# A helical minibinder against Caldivirga RNase P subunit p30

Target, RNase P subunit p30 from Caldivirga (possibly a single domain): MFIETHLVTSDEHVLRSLLRLNYIAVVSLARIKDAGDDLLILRKIRGLRRRIPFTVTFIEGNNRYMLNKYITNDNIDVITILPGPEYPSRRQLSIIEDEGKYIELVALPFVRRGLIGDLSKVALDIMDYSTKAVLTIGVESINDVKNPIDLVNLMTLLTGDKGYWIKAIKDNPISLIVDSIYKSGVCI

Starting binder, 63 residues: DEEVEEAVEEFERYLQAFSEILKRNGKDPSSEMIEKKFKIFVVLYRKFIRLAKGSKFVRFFLF

Backbone model:
Amino acid sequence: MFIETHLVTSDEHVLRSLLRLNYIAVVSLARIKDAGDDLLILRKIRGLRRRIPFTVTFIEGNNRYMLNKYITNDNIDVITILPGPEYPSRRQLSIIEDEGKYIELVALPFVRRGLIGDLSKVALDIMDYSTKAVLTIGVESINDVKNPIDLVNLMTLLTGDKGYWIKAIKDNPISLIVDSIYKSGVCI
Amino acid sequence: DEEVEEAVEEFERYLQAFSEILKRNGKDPSSEMIEKKFKIFVVLYRKFIRLAKGSKFVRFFLF
Repeated sequence: MFIETHLVTSDEHVLRSLLRLNYIAVVSLARIKDAGDDLLILRKIRGLRRRIPFTVTFIEGNNRYMLNKYITNDNIDVITILPGPEYPSRRQLSIIEDEGKYIELVALPFVRRGLIGDLSKVALDIMDYSTKAVLTIGVESINDVKNPIDLVNLMTLLTGDKGYWIKAIKDNPISLIVDSIYKSGVCI
Repeated sequence: DEEVEEAVEEFERYLQAFSEILKRNGKDPSSEMIEKKFKIFVVLYRKFIRLAKGSKFVRFFLF
């Protein structure tokens, strides 16, 4: 049972391929009107002023100034880590944890660009400060659809802690989805 | 529509209970328990969504 928390396409072939690999939920930046009855689908929306039902609200963690503006905002569920000029400071990671927010590491953009050093450093910092890390592929196309256990194996190699990253692909994504639905409501 | 209302109430009750389990610092649920509860959560979600698609009233909430 797997979850993709950073889906960037509405392509039906991608959705069917995820289903064949035993994915049961997606959080999508793209609007998905009808993926069939088999997936739980949430929208992923950047920087909202107020909550919308069935959404996960995120901001990117690659700008420390912007992160400071949003780090205490109750409407933000998750800080999403993508490759960039910088990553959250250790102090910012501590504040994110204190605020009860999730840290989401989107692996494929780092791997695709060969940014293994960046990935290692930010992953180790996350482990030191967060109990709510989420690890996701960042699926953009059919060729990106993979078993997320491969990501756990990579992160174990980089950080030495398998159990942490197993929780990050299973327990914590479930908690993020449930928390986000609970906070955003079922009906307006 | 009574069927839609019942499905919404069942989903909301389960959502509340599951959210409380995930947030409590007492005995943490096992990963196996979390997975089992999430599978049920998805079933209740799908029941709610299926009934909602058959009702014009719920389409206003989803769009």

The site combined a largely hydrophobic helical face (target I174, V178, I181, Y182 and V186), nonpolar residues nearby (M1, I24, L40 and F54) and an acidic loop (D34, D37 and D38). The binder engaged it mainly through its first two helices. All structures and outcomes here were computed, and none was measured. Each trial made two binder mutations in the current lead, initially the starting design.

## The helical face and its flanks

Trial 1 changed L to W at position 15 and Q to M at position 16. Predicted binding was far weaker. Both original residues had rested against target Y182, with L15 also reaching I181, but the variant could not be placed reliably. Tryptophan may have been too bulky here.

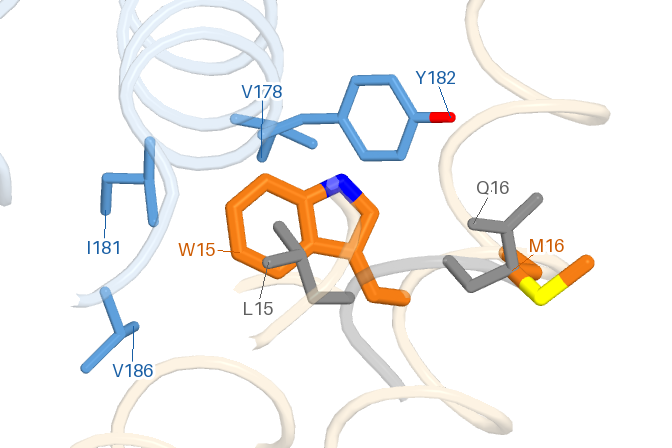
Binder L15W and Q16M near target V178, I181, Y182 and V186, with old side chains gray, new ones orange and target residues blue. Each close-up shows one of several predicted models, with close polar atoms joined by dashes; the text counts only contacts that most of the models share.

Trial 2, E to R at position 35 and R to Y at position 50, was strongly disfavored by the calculation. E35 had touched target M1 and formed a salt bridge with K170, while R50 only grazed target D37. No dependable pose emerged. Reversing the charge beside K170 was one plausible cause.

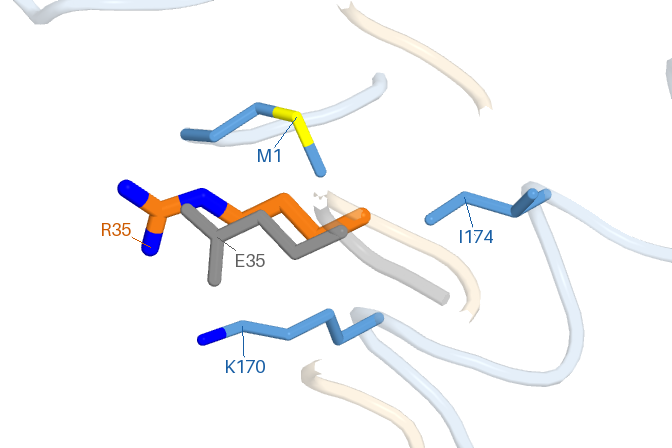
Binder E35R near target M1, K170 and I174.

Trial 3 paired L to F at position 15 with E to F at position 35, and predicted affinity decreased sharply. Aromatic rings replaced both the leucine against target I181 and Y182 and the acid paired with K170. The binding mode became uncertain, and either mutation could have been responsible.

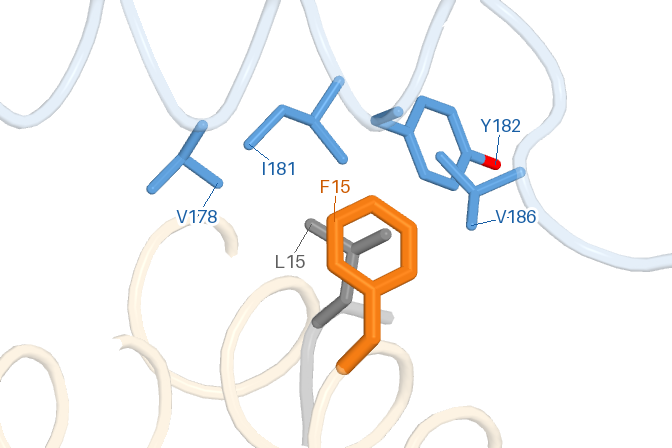
Binder L15F near target V178, I181, Y182 and V186.

In trial 4, L to F at position 15 and Y to F at position 45 underperformed badly in silico. Y45 had lain against target L40 and F54, and phenylalanine removed only its hydroxyl. The variant nevertheless lacked a reliable pose, adding to the suspicion that position 15 tolerated a ring poorly.

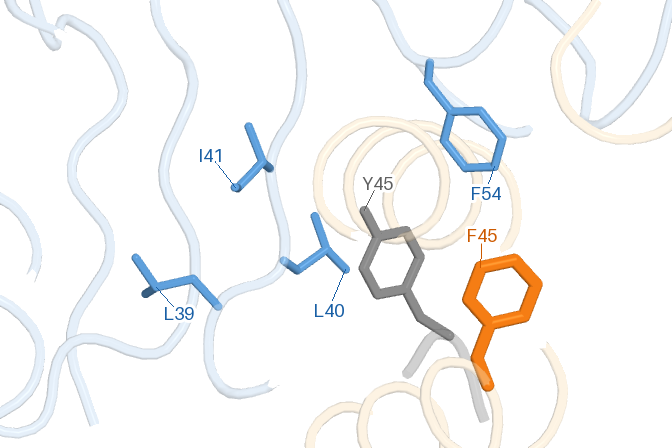
Binder Y45F near target L39, L40, I41 and F54.

Trial 5 changed E to W at position 35 and F to V at position 38. It came out far behind in the prediction. F38 had nestled among target M1, I3, I24, A25, I174, I177 and V178, a pocket that valine was probably too small to fill. The acid facing K170 was also gone, and no clear pose was found.

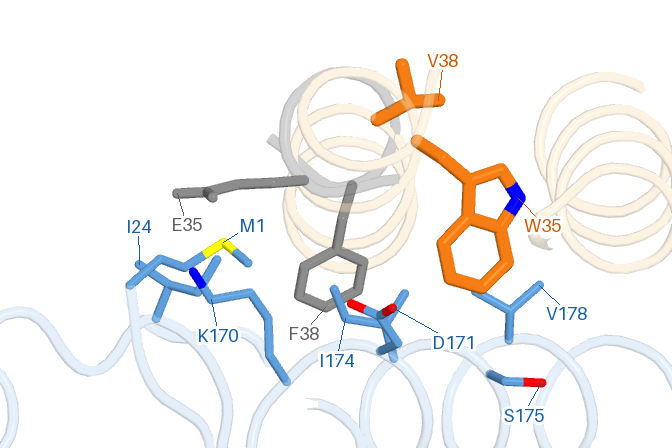
Binder F38V and E35W near target M1, I24, K170 and I174.

## The region around target V186 and F54

Trial 6, V to L at position 8 and F to P at position 63, was favored by the calculation. V8 had scarcely reached target C187, whereas the longer leucine packed against V186, which binder F48 no longer touched. Neither residue at position 63 held a steady contact. The added nonpolar reach may have helped, though neither mutation was tested alone. This variant became the current lead.

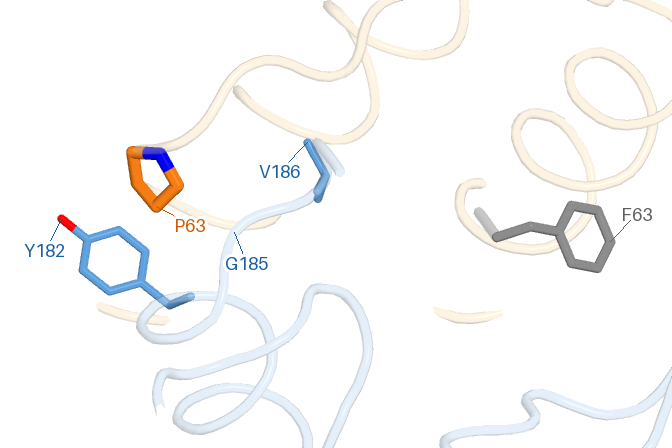
Binder F63P near target Y182, G185 and V186.

Trial 7 introduced L to Y at position 15 and L to I at position 62, and predicted binding was much weaker. Y15 touched target V178 and Y182 in place of I181 and Y182, while position 62 stayed without a stable partner. The binder shifted, gaining contacts through Y45 but losing those of L8 with target V186, F11 with F54 and S19 with Y182. The larger ring may have displaced helix 1.

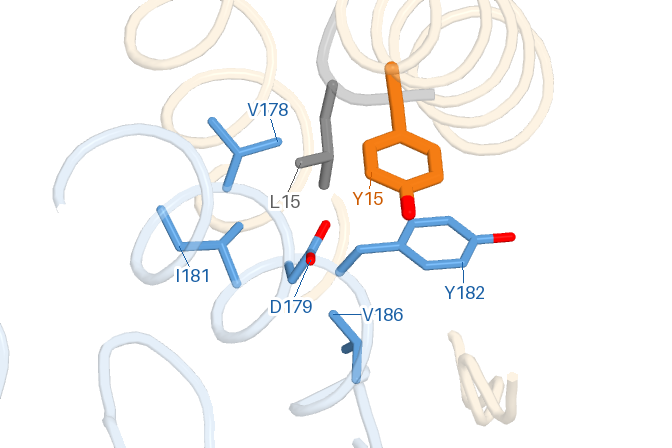
Binder L15Y near target V178, I181 and Y182.

With E to L at position 12 and E to G at position 35, trial 8 fell far behind in the prediction. L12 did not keep the glutamate's contact with target V186, and binder L8 and F11 also lost that residue. G35 merely brushed target M1 and I174. Besides removing packing, glycine may have destabilized helix 2.

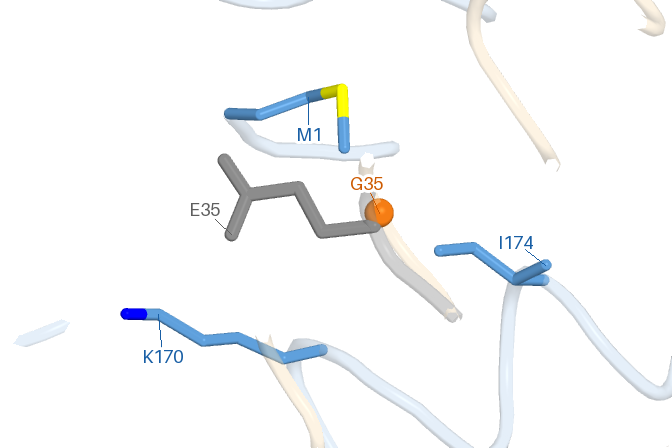
Binder E35G near target M1, K170 and I174.

Trial 9 made Y to M at position 45 and L to F at position 62. Predicted affinity decreased. Methionine kept contact with target L40 and F54 and added I181, but could not reproduce the tyrosine's hydrogen bond to the I41 backbone. Binder F41 also lost target L40, and F62 found no steady partner. A flexible chain perhaps supported this patch less well than a ring.

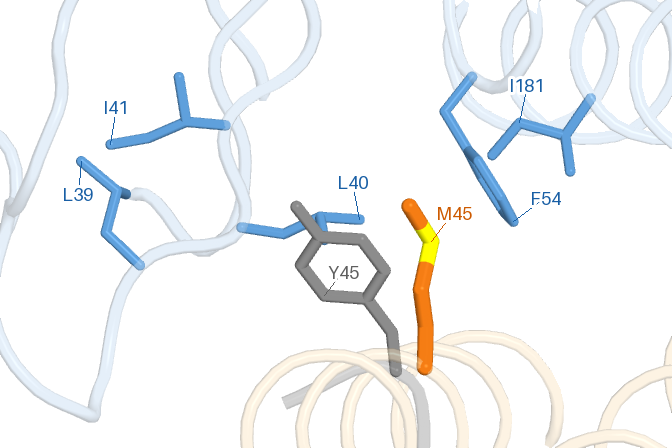
Binder Y45M near target L40, I41, F54 and I181.

## The acidic loop and the surface beside target Y182

Trial 10, S to Y at position 19 and R to K at position 46, outperformed the current lead in silico. Serine had touched only target Y182, whereas tyrosine spread across V178, D179 and Y182. R46 had formed a salt bridge with target D38 and a hydrogen bond to the D37 backbone. K46 instead paired with D34 and D37 and bonded to the L39 backbone, while binder R50 gained a salt bridge with D34.

Broader packing and better charge pairing could both have contributed. They apparently outweighed several lost contacts, including that of L8 with target V186, and the approach of binder K23 to the like-charged target K132. Both mutations were carried forward.

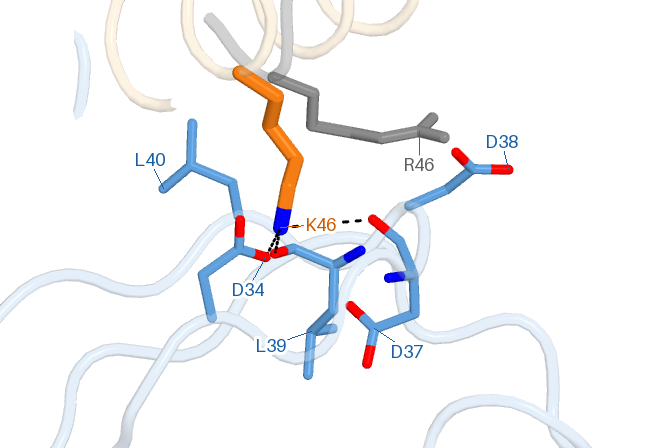
Binder R46K near target D34, D37, D38 and L39.

Trial 11 changed E to R at position 20 and F to R at position 60, leaving predicted binding about the same. Neither position touched the target consistently before or after, which probably explained the tolerance, although binder Q16 lost contact with target Y182. The current lead was retained.

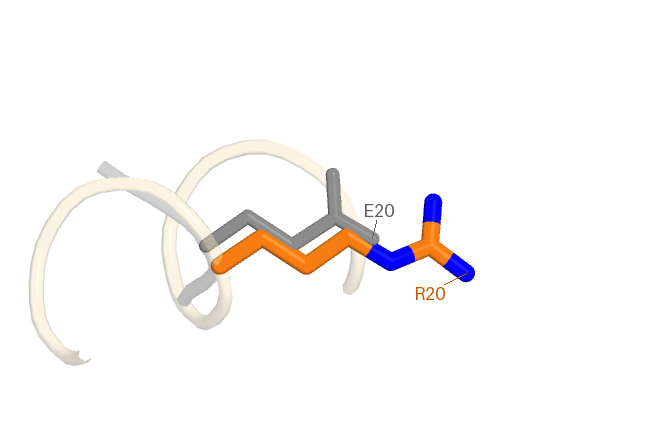
Binder E20R, with no target residue close enough to be drawn.

For trial 12, Y to M at position 19 and K to F at position 46, predicted affinity decreased steeply. M19 touched the same target residues as the tyrosine. F46 lay against target D37, D38 and L39 but could form neither salt bridges nor the lysine's hydrogen bond. The binder moved, and L15 lost target I181. An uncharged ring seemed a poor match for the acidic loop.

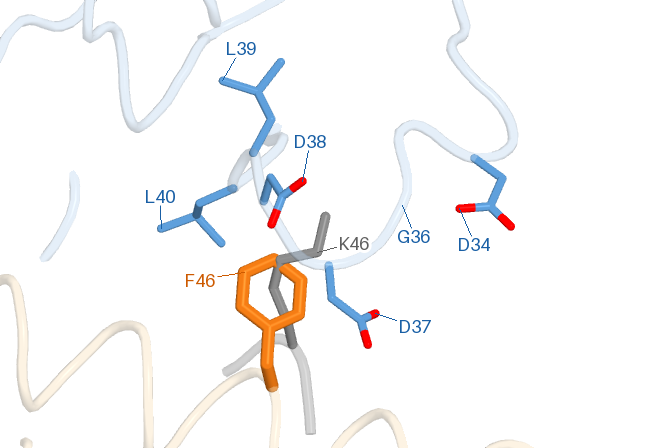
Binder K46F near target D34, D37, D38 and L39.

## The hydrophobic center and its borders

Trial 13, F to A at position 18 and F to R at position 38, was heavily disfavored by the calculation. F18 had covered target I174 and V178, and F38 had occupied the adjoining pocket. The variant had no trustworthy pose. Alanine probably left a gap, while arginine would have brought a charge into nonpolar surroundings.

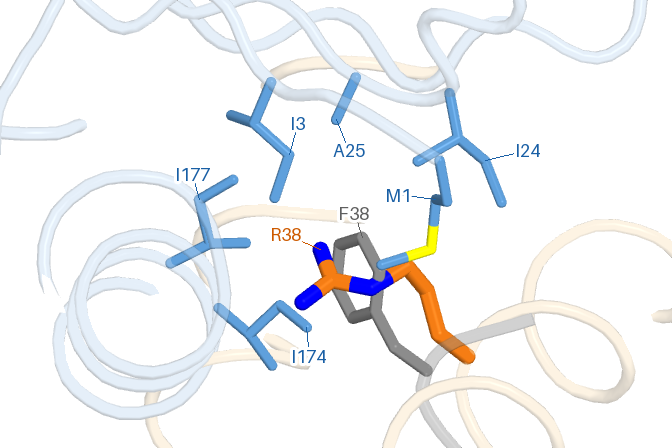
Binder F38R near target M1, I3, I24, A25, I174 and I177.

Trial 14 combined L to F at position 15 with K to Y at position 39 and greatly underperformed in silico. F15 kept the leucine's contacts with target I181, Y182 and V186 and added V178. Around it, however, binder F11 lost target I181, Q16 lost Y182 and Y19 lost D179. Y39 retained target I24 but gave up M1. The ring at position 15 may have gained contact at its neighbors' expense.

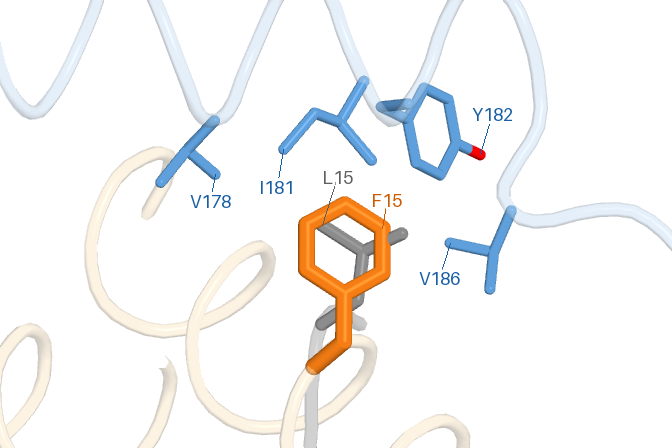
Binder L15F near target V178, I181, Y182 and V186.

Trial 15 changed K to Y at position 46 and F to R at position 48, and predicted binding was far weaker. The mutations removed the lysine paired with target D34 and D37 and the ring resting on F54. The variant could not be positioned with confidence, perhaps because both replacements mismatched their surroundings.

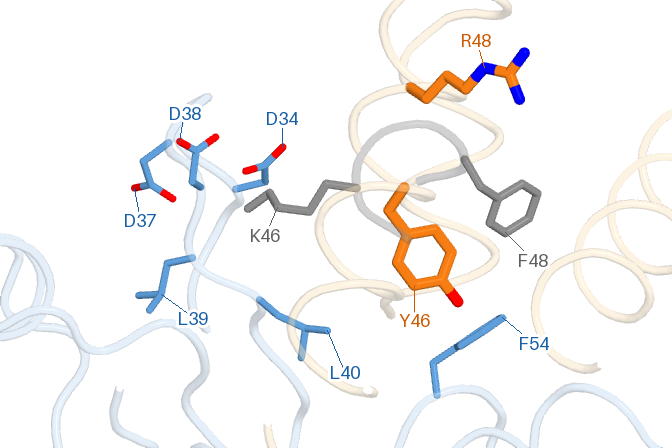
Binder K46Y and F48R near target D34, D37, L39 and F54.

## What the target asks of a binder

The best design came from trial 10 and carried L8, Y19, K46 and P63. It came out far ahead of the start in the prediction, with a confidently modelled interface.

Its sequence: DEEVEEALEEFERYLQAFYEILKRNGKDPSSEMIEKKFKIFVVLYKKFIRLAKGSKFVRFFLP

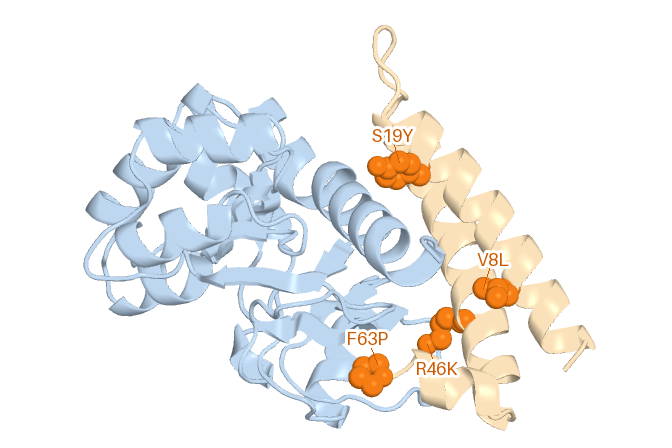
The final complex, with the target pale blue, the binder pale orange and side chains that differ from the start as orange spheres.

Because mutations came in pairs, individual preferences remained inferences. The predictions favored a hydrophobic center, with binder F38 in the pocket by target I24 and I177, F18 and F41 over V178, and Y45 and F48 against F54. On helix 1, they favored leucine at position 15 and a broad side chain such as tyrosine at position 19. At the borders, they favored complementary charges: binder E35 beside target K170, and K46 and R50 facing the acidic loop.

The changes to avoid, by the same calculations, were aromatic rings at positions 15 and 46, loss of the glutamate at position 35, and small or charged replacements for the interface phenylalanines.